The target is a UBP-type domain-containing protein from Cnidaria, and the sequence used here may represent just one domain of it.

Target sequence: MATGGSVPAESTGFAVEPKKDCPHVQSLRSVSTLHVDLSKPCGSCDNIGENWLCLVCSSVYCSRYVNSHMVEHNSQSGHVVVLSFSDMSVWCYGCDSYIASPLLQPIIKAAELAKFEGNK

The starting design is a 94-residue minibinder: QRLSLPGFDARLMKNNDSTYSLVISDGEKMLFFKYDKKTDVFYVLGKRPQDEPKVIDLSNLEESVEDIASQLPGLTPSSLADVIREMVEIAKSQ

Predicted complex (target, then binder):
């Protein structure tokens, strides 16, 4: 039987309270140089839309609602910080939490501009 | 696109030709929703992206969202239902 010790109650509701201090975000390199292209397909299945951007290596992979290739990328690479093209949220697999760090504002702002200007 | 929900930031975002995301925030907590207009299925997303989303019954919105609305102070089933209806109408018009 696989028991992982103490695990937080992750199914007690739907409301999200993002973590403000994430050491994995603080260790990211050159986030401000990442280019956000919402039309970039998933690197494994060519899906467009509902993709995530890996903030560690800039690869784009689809969400769990498509073919879960970003989850697979996390498992294979150990890269843990990803940005959703769907809702502009940032998730850290290492902290098991959404992240609301000031360090992410430049990339989140770039993604928001691409998303809302592209709605025309 | 911002939707009207007094006291909250409600943002509608198009993902592709069939799916839309809605994010509602009071500045500290957030709720994430997804609508698929090809299947006409509306979801509230779990606290983590790997958690199973919950299907919300669009034909009985106020009752279906009672336990969801209670998770943000000041959000009511009626006001959440109204925003969800507006989101679905916008999605179908596109």
């Amino acid at each position: 039987m696989a028991t992982g010790g103490s695990v937080p109650a992750e199914s007690t509701g739907f409301a999200v309270e993002p973590k403000k201090d994430c050491p994995h975000v603080q260790s990211l390199r050159s986030v401000s140089t990442l280019h956000v292209d919402l039309s970039k397909p998933c690197g494994s299945c060519d899906n467009i839309g509902e993709n995530w951007l890996c903030l560690v290596c800039s690869s784009v992979y689809c969400s769990r609602y498509v073919n879960s290739h970003m989850v697979e990328h996390n498992s294979q690479s150990g890269h843990v910080v990803v940005l959703s093209f769907s809702d502009m949220s940032v998730w850290c697999y290492g902290c098991d939490s959404y992240i609301a760090s000031p360090l992410l504002q430049p990339i989140i702002k770039a993604a928001e501009l691409a998303k809302f200007e592209g709605n025309k | 696109q911002r939707l009207s929900l007094p006291g909250f930031d409600a943002r509608l975002m198009k993902n592709n030709d069939s799916t839309y995301s809605l994010v509602i925030s009071d500045g500290e907590k957030m709720l994430f929703f997804k609508y698929d207009k090809k299947t006409d299925v509306f979801y509230v997303l779990g606290k983590r992206p790997q958690d199973e989303p919950k299907v919300i019954d669009l034909s009985n919105l106020e009752e279906s969202v009672e336990d969801i609305a209670s998770q943000l102070p000041g959000l009511t089933p009626s006001s959440l239902a109204d925003v969800i209806r507006e989101m679905v109408e916008i999605a179908k018009s596109q």

The site on the target includes a loop running through F14, A15 and V16, an aromatic group formed by W52, W91 and Y98, and a loop bearing R64 and Y65. The target also presents acidic E50, D87 and D96, and a helix carrying E112, K115 and F116. The binder meets this surface mainly with its strands and the loop after strand 4. All structures and outcomes described here are computed predictions, plausible but untested by experiment. Each design is compared with its parent, the best design up to that point.

## Design 1: M30Q

With M30Q, predicted binding is unaffected. Binder M30, on strand 3, forms a backbone hydrogen bond with target V16 and rests against target P18. Glutamine keeps the bond, which needs no particular side chain, but gives up the P18 contact, while binder F32 loses touch with target Y98. These losses appear tolerable, and the parent stays.

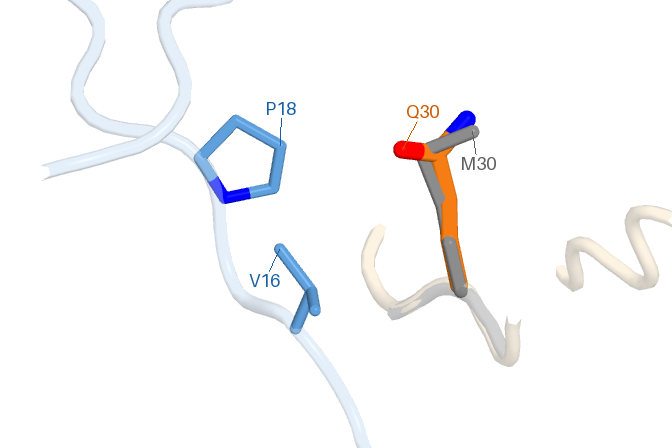
M30Q is shown with the old side chain in gray, the new one in orange, and target V16 and P18 in blue. Each close-up shows one of several predicted models, with close polar atoms joined by dashes; only those that persist from model to model count as bonds in the text.

## Design 2: Q1W+Q71S

Q1W+Q71S leaves a weaker predicted binder. Binder Q71, on helix 1, lies against target G13 and F14 and hydrogen-bonds to the backbone of F14 and A15. Serine keeps the F14 bond but only packs against A15. At binder position 1, a faint contact with target F116 disappears. Serine's shorter reach is a plausible cause, though the edits are not tested apart. Neither is kept.

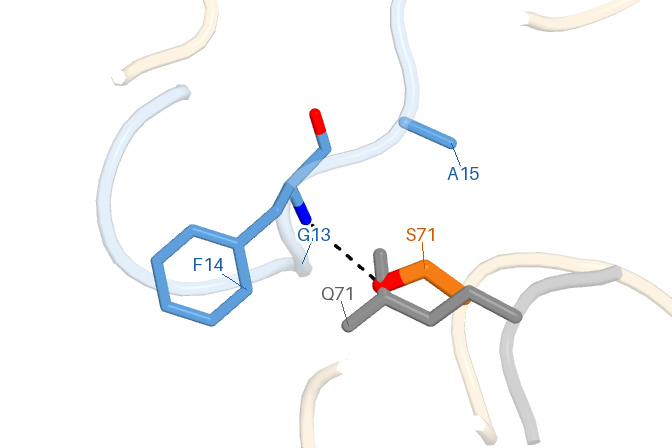
Q71S is shown with target G13, F14 and A15.

## Design 3: F32L+D51S

If F32L+D51S were made, binding would be expected to stay about the same. Binder F32 spans target V16, D87, S89 and Y98, whereas the smaller leucine reaches only Y98. However, binder M30 picks up packing with target V16 and Y98, and the backbone of binder S51 bonds to target R64. Gains may offset losses here, and the parent stands.

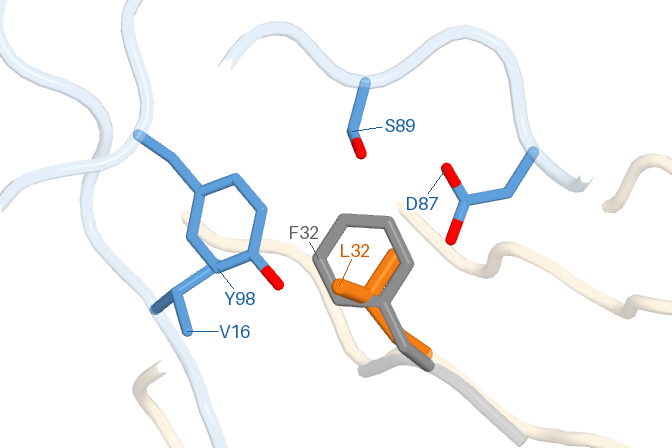
F32L is shown among target V16, D87, S89 and Y98.

## Design 4: N15T

N15T is a predicted wash on this target. Threonine preserves the packing of this strand 1 position against target E50 and S86 and adds a hydrogen bond to E50. The extra bond brings no evident advantage, so the edit is not carried forward.

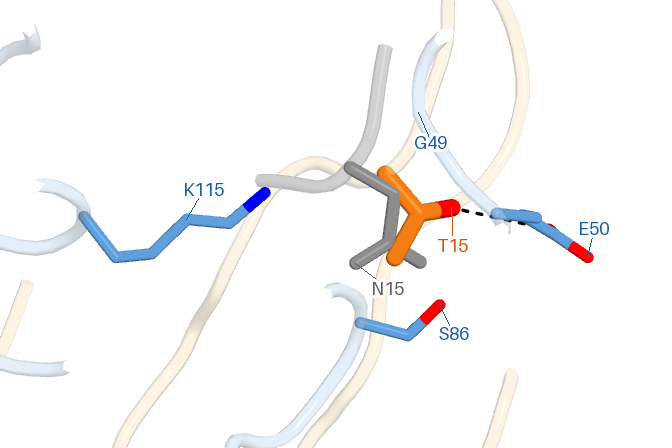
N15T is shown with target G49, E50, S86 and K115.

## Design 5: K34R

The K34R variant is predicted to bind more strongly. On binder strand 3, arginine retains the lysine's salt bridge to target E50 and also lies against target Y65. Its broad, flat guanidinium group can serve a carboxylate and an aromatic ring at once, which may explain the gain. The backbone of binder Q50 also acquires a hydrogen bond to target R64. This design becomes the parent.

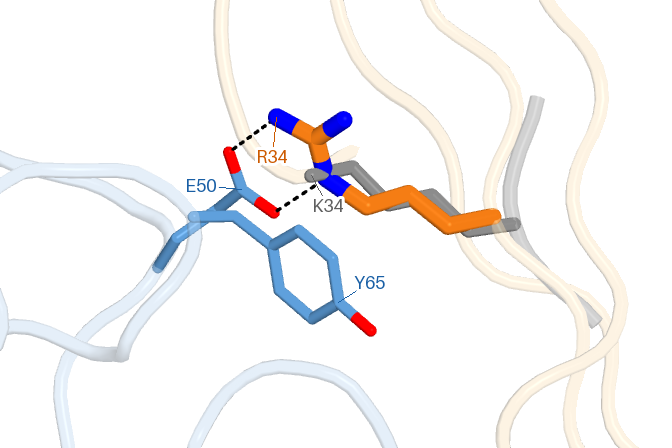
K34R is shown with target E50 and Y65.

## Design 6: R11V+K14G

The modeled complex suggests that R11V+K14G does not change binding relative to the parent. Valine gives up binder R11's salt bridge to target E112 and only grazes target F116. Glycine at binder position 14 retains the backbone hydrogen bond to target K115, and binder Y43 gains contact with target Y65. The salt bridge seems dispensable in this combination, but neither edit is adopted.

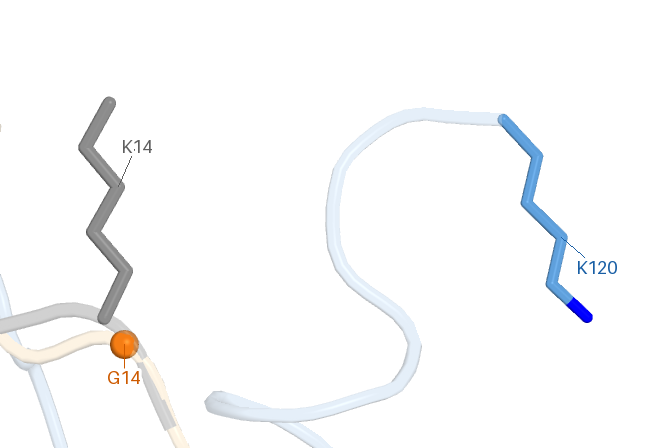
K14G is shown with target K120.

## Design 7: L45W+D51W

With L45W+D51W, predicted binding suffers badly. Binder position 45, on strand 4, still touches target Y65, but loop position 51 exchanges its backbone bond to target R64 for a glancing contact with target E10. Binder P49 comes away from target W52, and binder K47 from target F14. Two bulky indoles may displace the loop, although the share of each is unknown. Both edits are dropped.

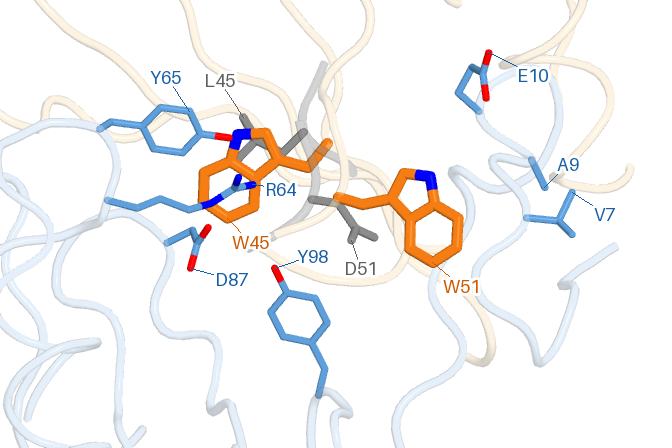
L45W+D51W is shown with nearby target residues, including E10, R64, Y65 and Y98.

## Design 8: Q1F+L45F

Q1F+L45F is expected to leave the binder weaker. Binder F1 makes no lasting contact, and F45 meets target Y65 as leucine does. The losses lie in the following loop, where binder P49 leaves target W52 and the backbones of binder Q50 and D51 release target R64. The larger ring at position 45 may shift this loop. The parent is retained.

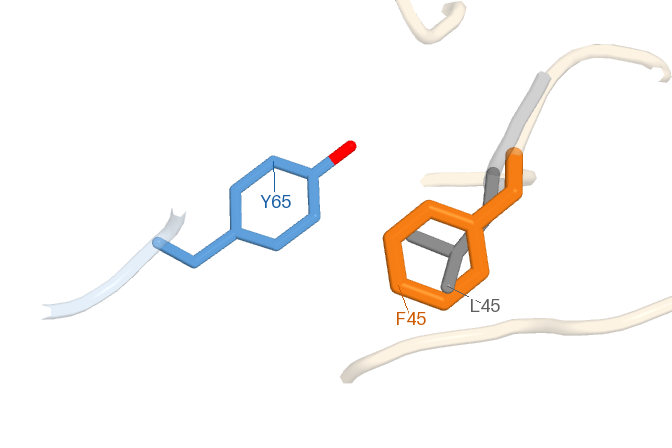
L45F is shown with target Y65.

## Design 9: L45F

If L45F were made alone, predicted binding would be compromised. Contact with target Y65 persists at this position, but binder R34 loses its own contact with that ring. Binder P49 again leaves target W52, and binder Q50 loses its bond to target R64. L45F is thus enough to impair the design without Q1F, perhaps by crowding its neighbors. Leucine stays.

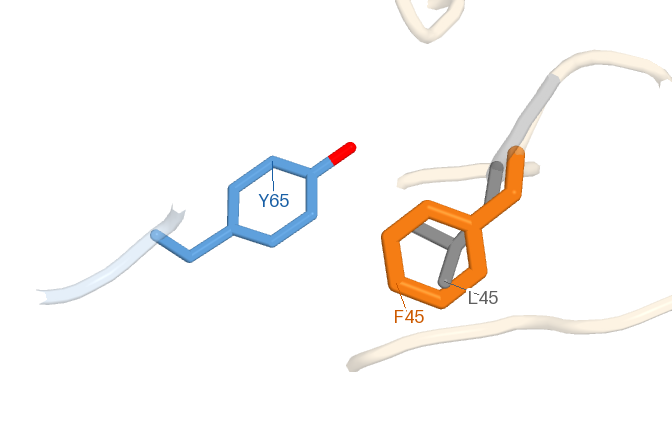
The single edit L45F is shown beside target Y65.

## Design 10: K14P+M30L

K14P+M30L is a predicted improvement on this target. Binder P14 keeps the backbone bond to target K115, and binder L30 keeps both the backbone pairing with target V16 and the packing against P18. Binder N15 loses a hydrogen bond to target K115, so the contacts do not explain the gain. Both new residues are less flexible than those they replace, which might lower the cost of binding. Both pass into the new parent.

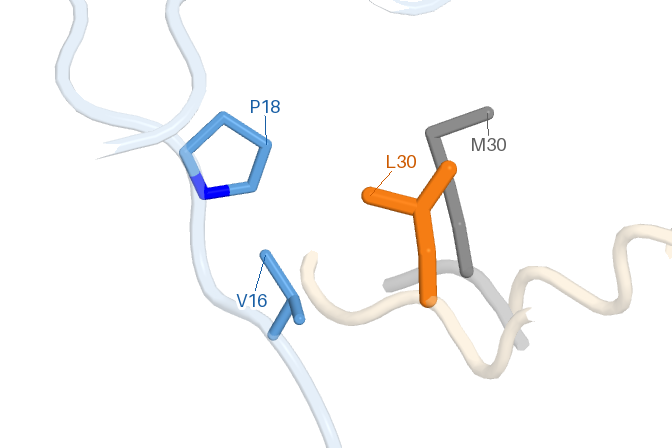
M30L is shown with target V16 and P18.

## Design 11: P14V

The P14V variant is expected to bind about as strongly as the parent. Valine makes the same backbone bond to target K115 that lysine, glycine and proline make. The proline ring therefore seems unnecessary for the preceding gain, which could stem from L30, from removing the lysine, or from both. Proline remains in the parent.

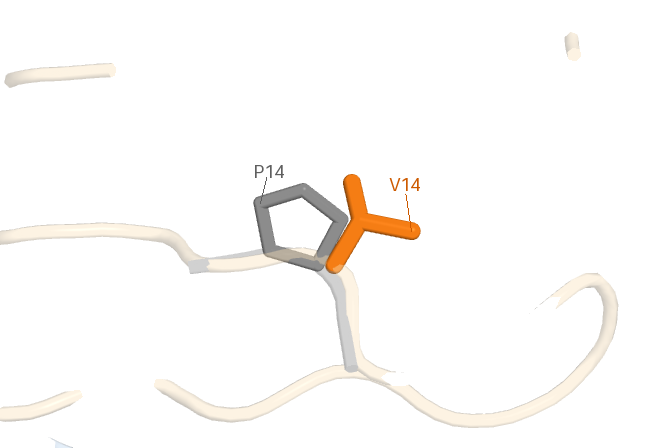
P14V is shown with no target residue near enough to be drawn.

## Design 12: R34M

The modeled complex suggests that R34M loosens binding. Methionine still touches target E50 but cannot form the salt bridge, and the contact with target Y65 is gone. Binder T19 also leaves target E50, and binder D51 loses its bond to target R64. Together with K34R, this suggests that the position benefits from both positive charge and arginine's shape. R34 is retained.

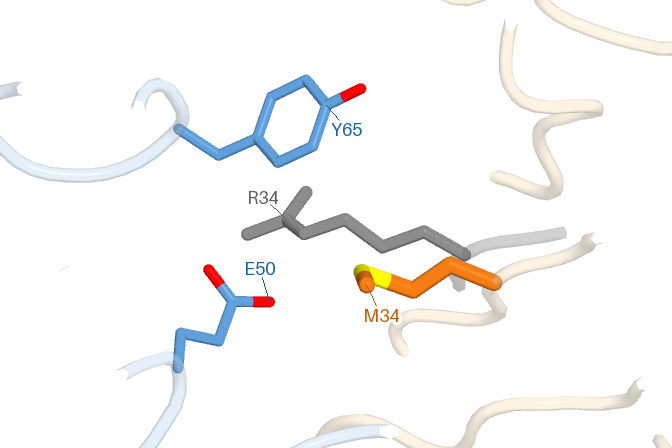
R34M is shown with target E50 and Y65.

## Design 13: M13Y+Q50E

With M13Y+Q50E, predicted binding improves. In the parent, binder M13 on strand 1 touches target D87 and K115. Tyrosine extends that packing to target M88 and F116 and hydrogen-bonds to E112, so its ring and hydroxyl seem suited to this partly nonpolar, partly charged patch. Glutamate at binder position 50 keeps the backbone bond to target R64 and adds contact with target V71. Either edit could be responsible, and both are carried forward.

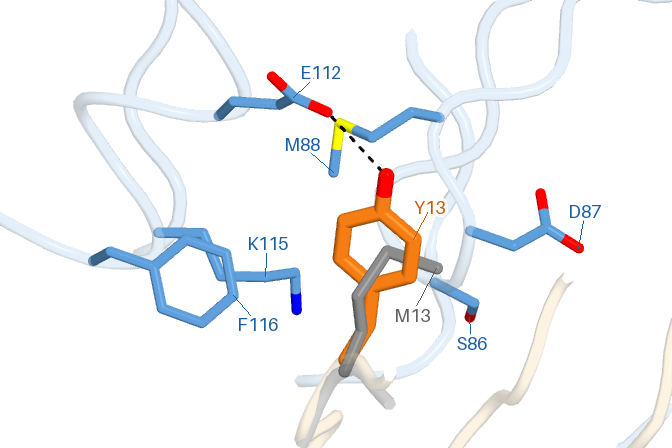
M13Y is shown among target S86, D87, M88, E112, K115 and F116.

## Design 14: L12F+E52D

L12F+E52D leaves an equally good predicted binder. Binder position 12 only brushes target F116 with either side chain. At binder loop position 52, aspartate preserves the salt bridge to target R64 despite being shorter. With the contacts essentially the same, the parent stays.

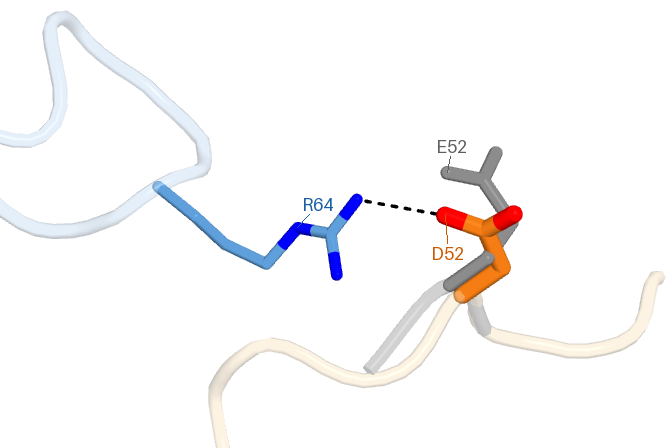
E52D is shown with target R64.

## Design 15: G46D+E52H

If G46D+E52H were made, binding would be expected to suffer severely. Histidine removes binder E52's salt bridge to target R64 and finds no stable partner. Aspartate at binder position 46 only skims target F14, and may strain a loop that relies on glycine's backbone freedom. Binder S21 also loses its bond to the backbone of target S86. Either edit could account for the large decline, and both are discarded.

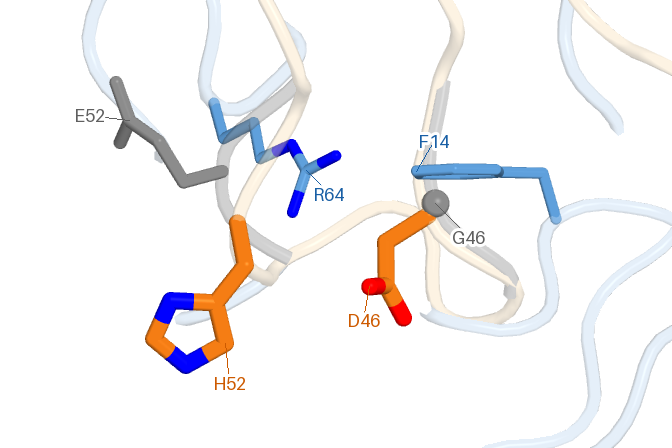
G46D+E52H is shown with target F14 and R64.

## Design 16: D17N+S21R

D17N+S21R is a predicted improvement on this target. Binder D17 has no persistent contact, whereas asparagine lies against target G49 and E50 and hydrogen-bonds to the latter. On strand 2, binder R21 trades serine's bond to the target S86 backbone for salt bridges with target E50 and D87. Binder N16 also reaches target I48. Removing a negative charge and adding a positive one plausibly suits this acidic patch, though neither edit is isolated. Both are kept.

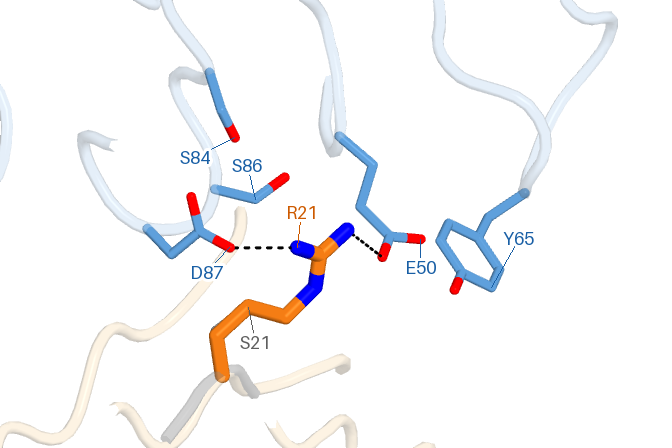
S21R is shown with target E50, Y65, S84, S86 and D87.

## What the target wants

Design 16 is the best overall. It carries M13Y+K14P+D17N+S21R+M30L+K34R+Q50E and is predicted to bind far better than the starting design, with a confidently modeled interface.

Final sequence: QRLSLPGFDARLYPNNNSTYRLVISDGEKLLFFRYDKKTDVFYVLGKRPEDEPKVIDLSNLEESVEDIASQLPGLTPSSLADVIREMVEIAKSQ

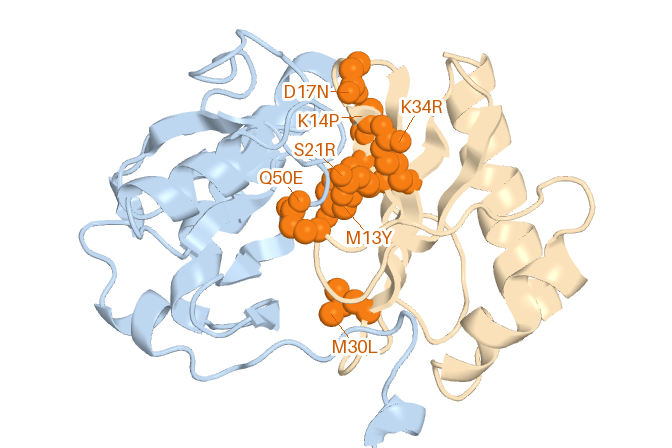
The final complex is shown with the target in pale blue, the binder in pale orange, and side chains that differ from the start as orange spheres.

The predictions favor positive and neutral polar side chains facing target E50 and D87. The clearest case is arginine at binder position 34, which also contacts target Y65 and fares better than lysine or methionine. Binder R21 and N17 are supported as a pair. So are binder Y13, whose ring and hydroxyl engage the target helix, and glutamate at binder position 50.

Along the target loop from G13 to P18, the favored design pairs its backbone with target V16 through binder L30, surrounds target F14 with nonpolar binder L31, V44 and I68, and keeps the long polar reach of binder Q71. Binder position 14 bonds through its backbone and accepts varied side chains, while positions 11, 12, 15 and 32 tolerate the edits tried.

The loop after strand 4 looks less forgiving. It sets binder P49 against target W52, W91 and Y98, and binder R48 against target D96. The predictions favor keeping leucine at binder position 45, glycine at 46 and an acid at 52 to meet target R64, although the evidence for the last two comes from paired edits. They argue against aromatic bulk at position 45, where every such design loses the contact between binder P49 and target W52.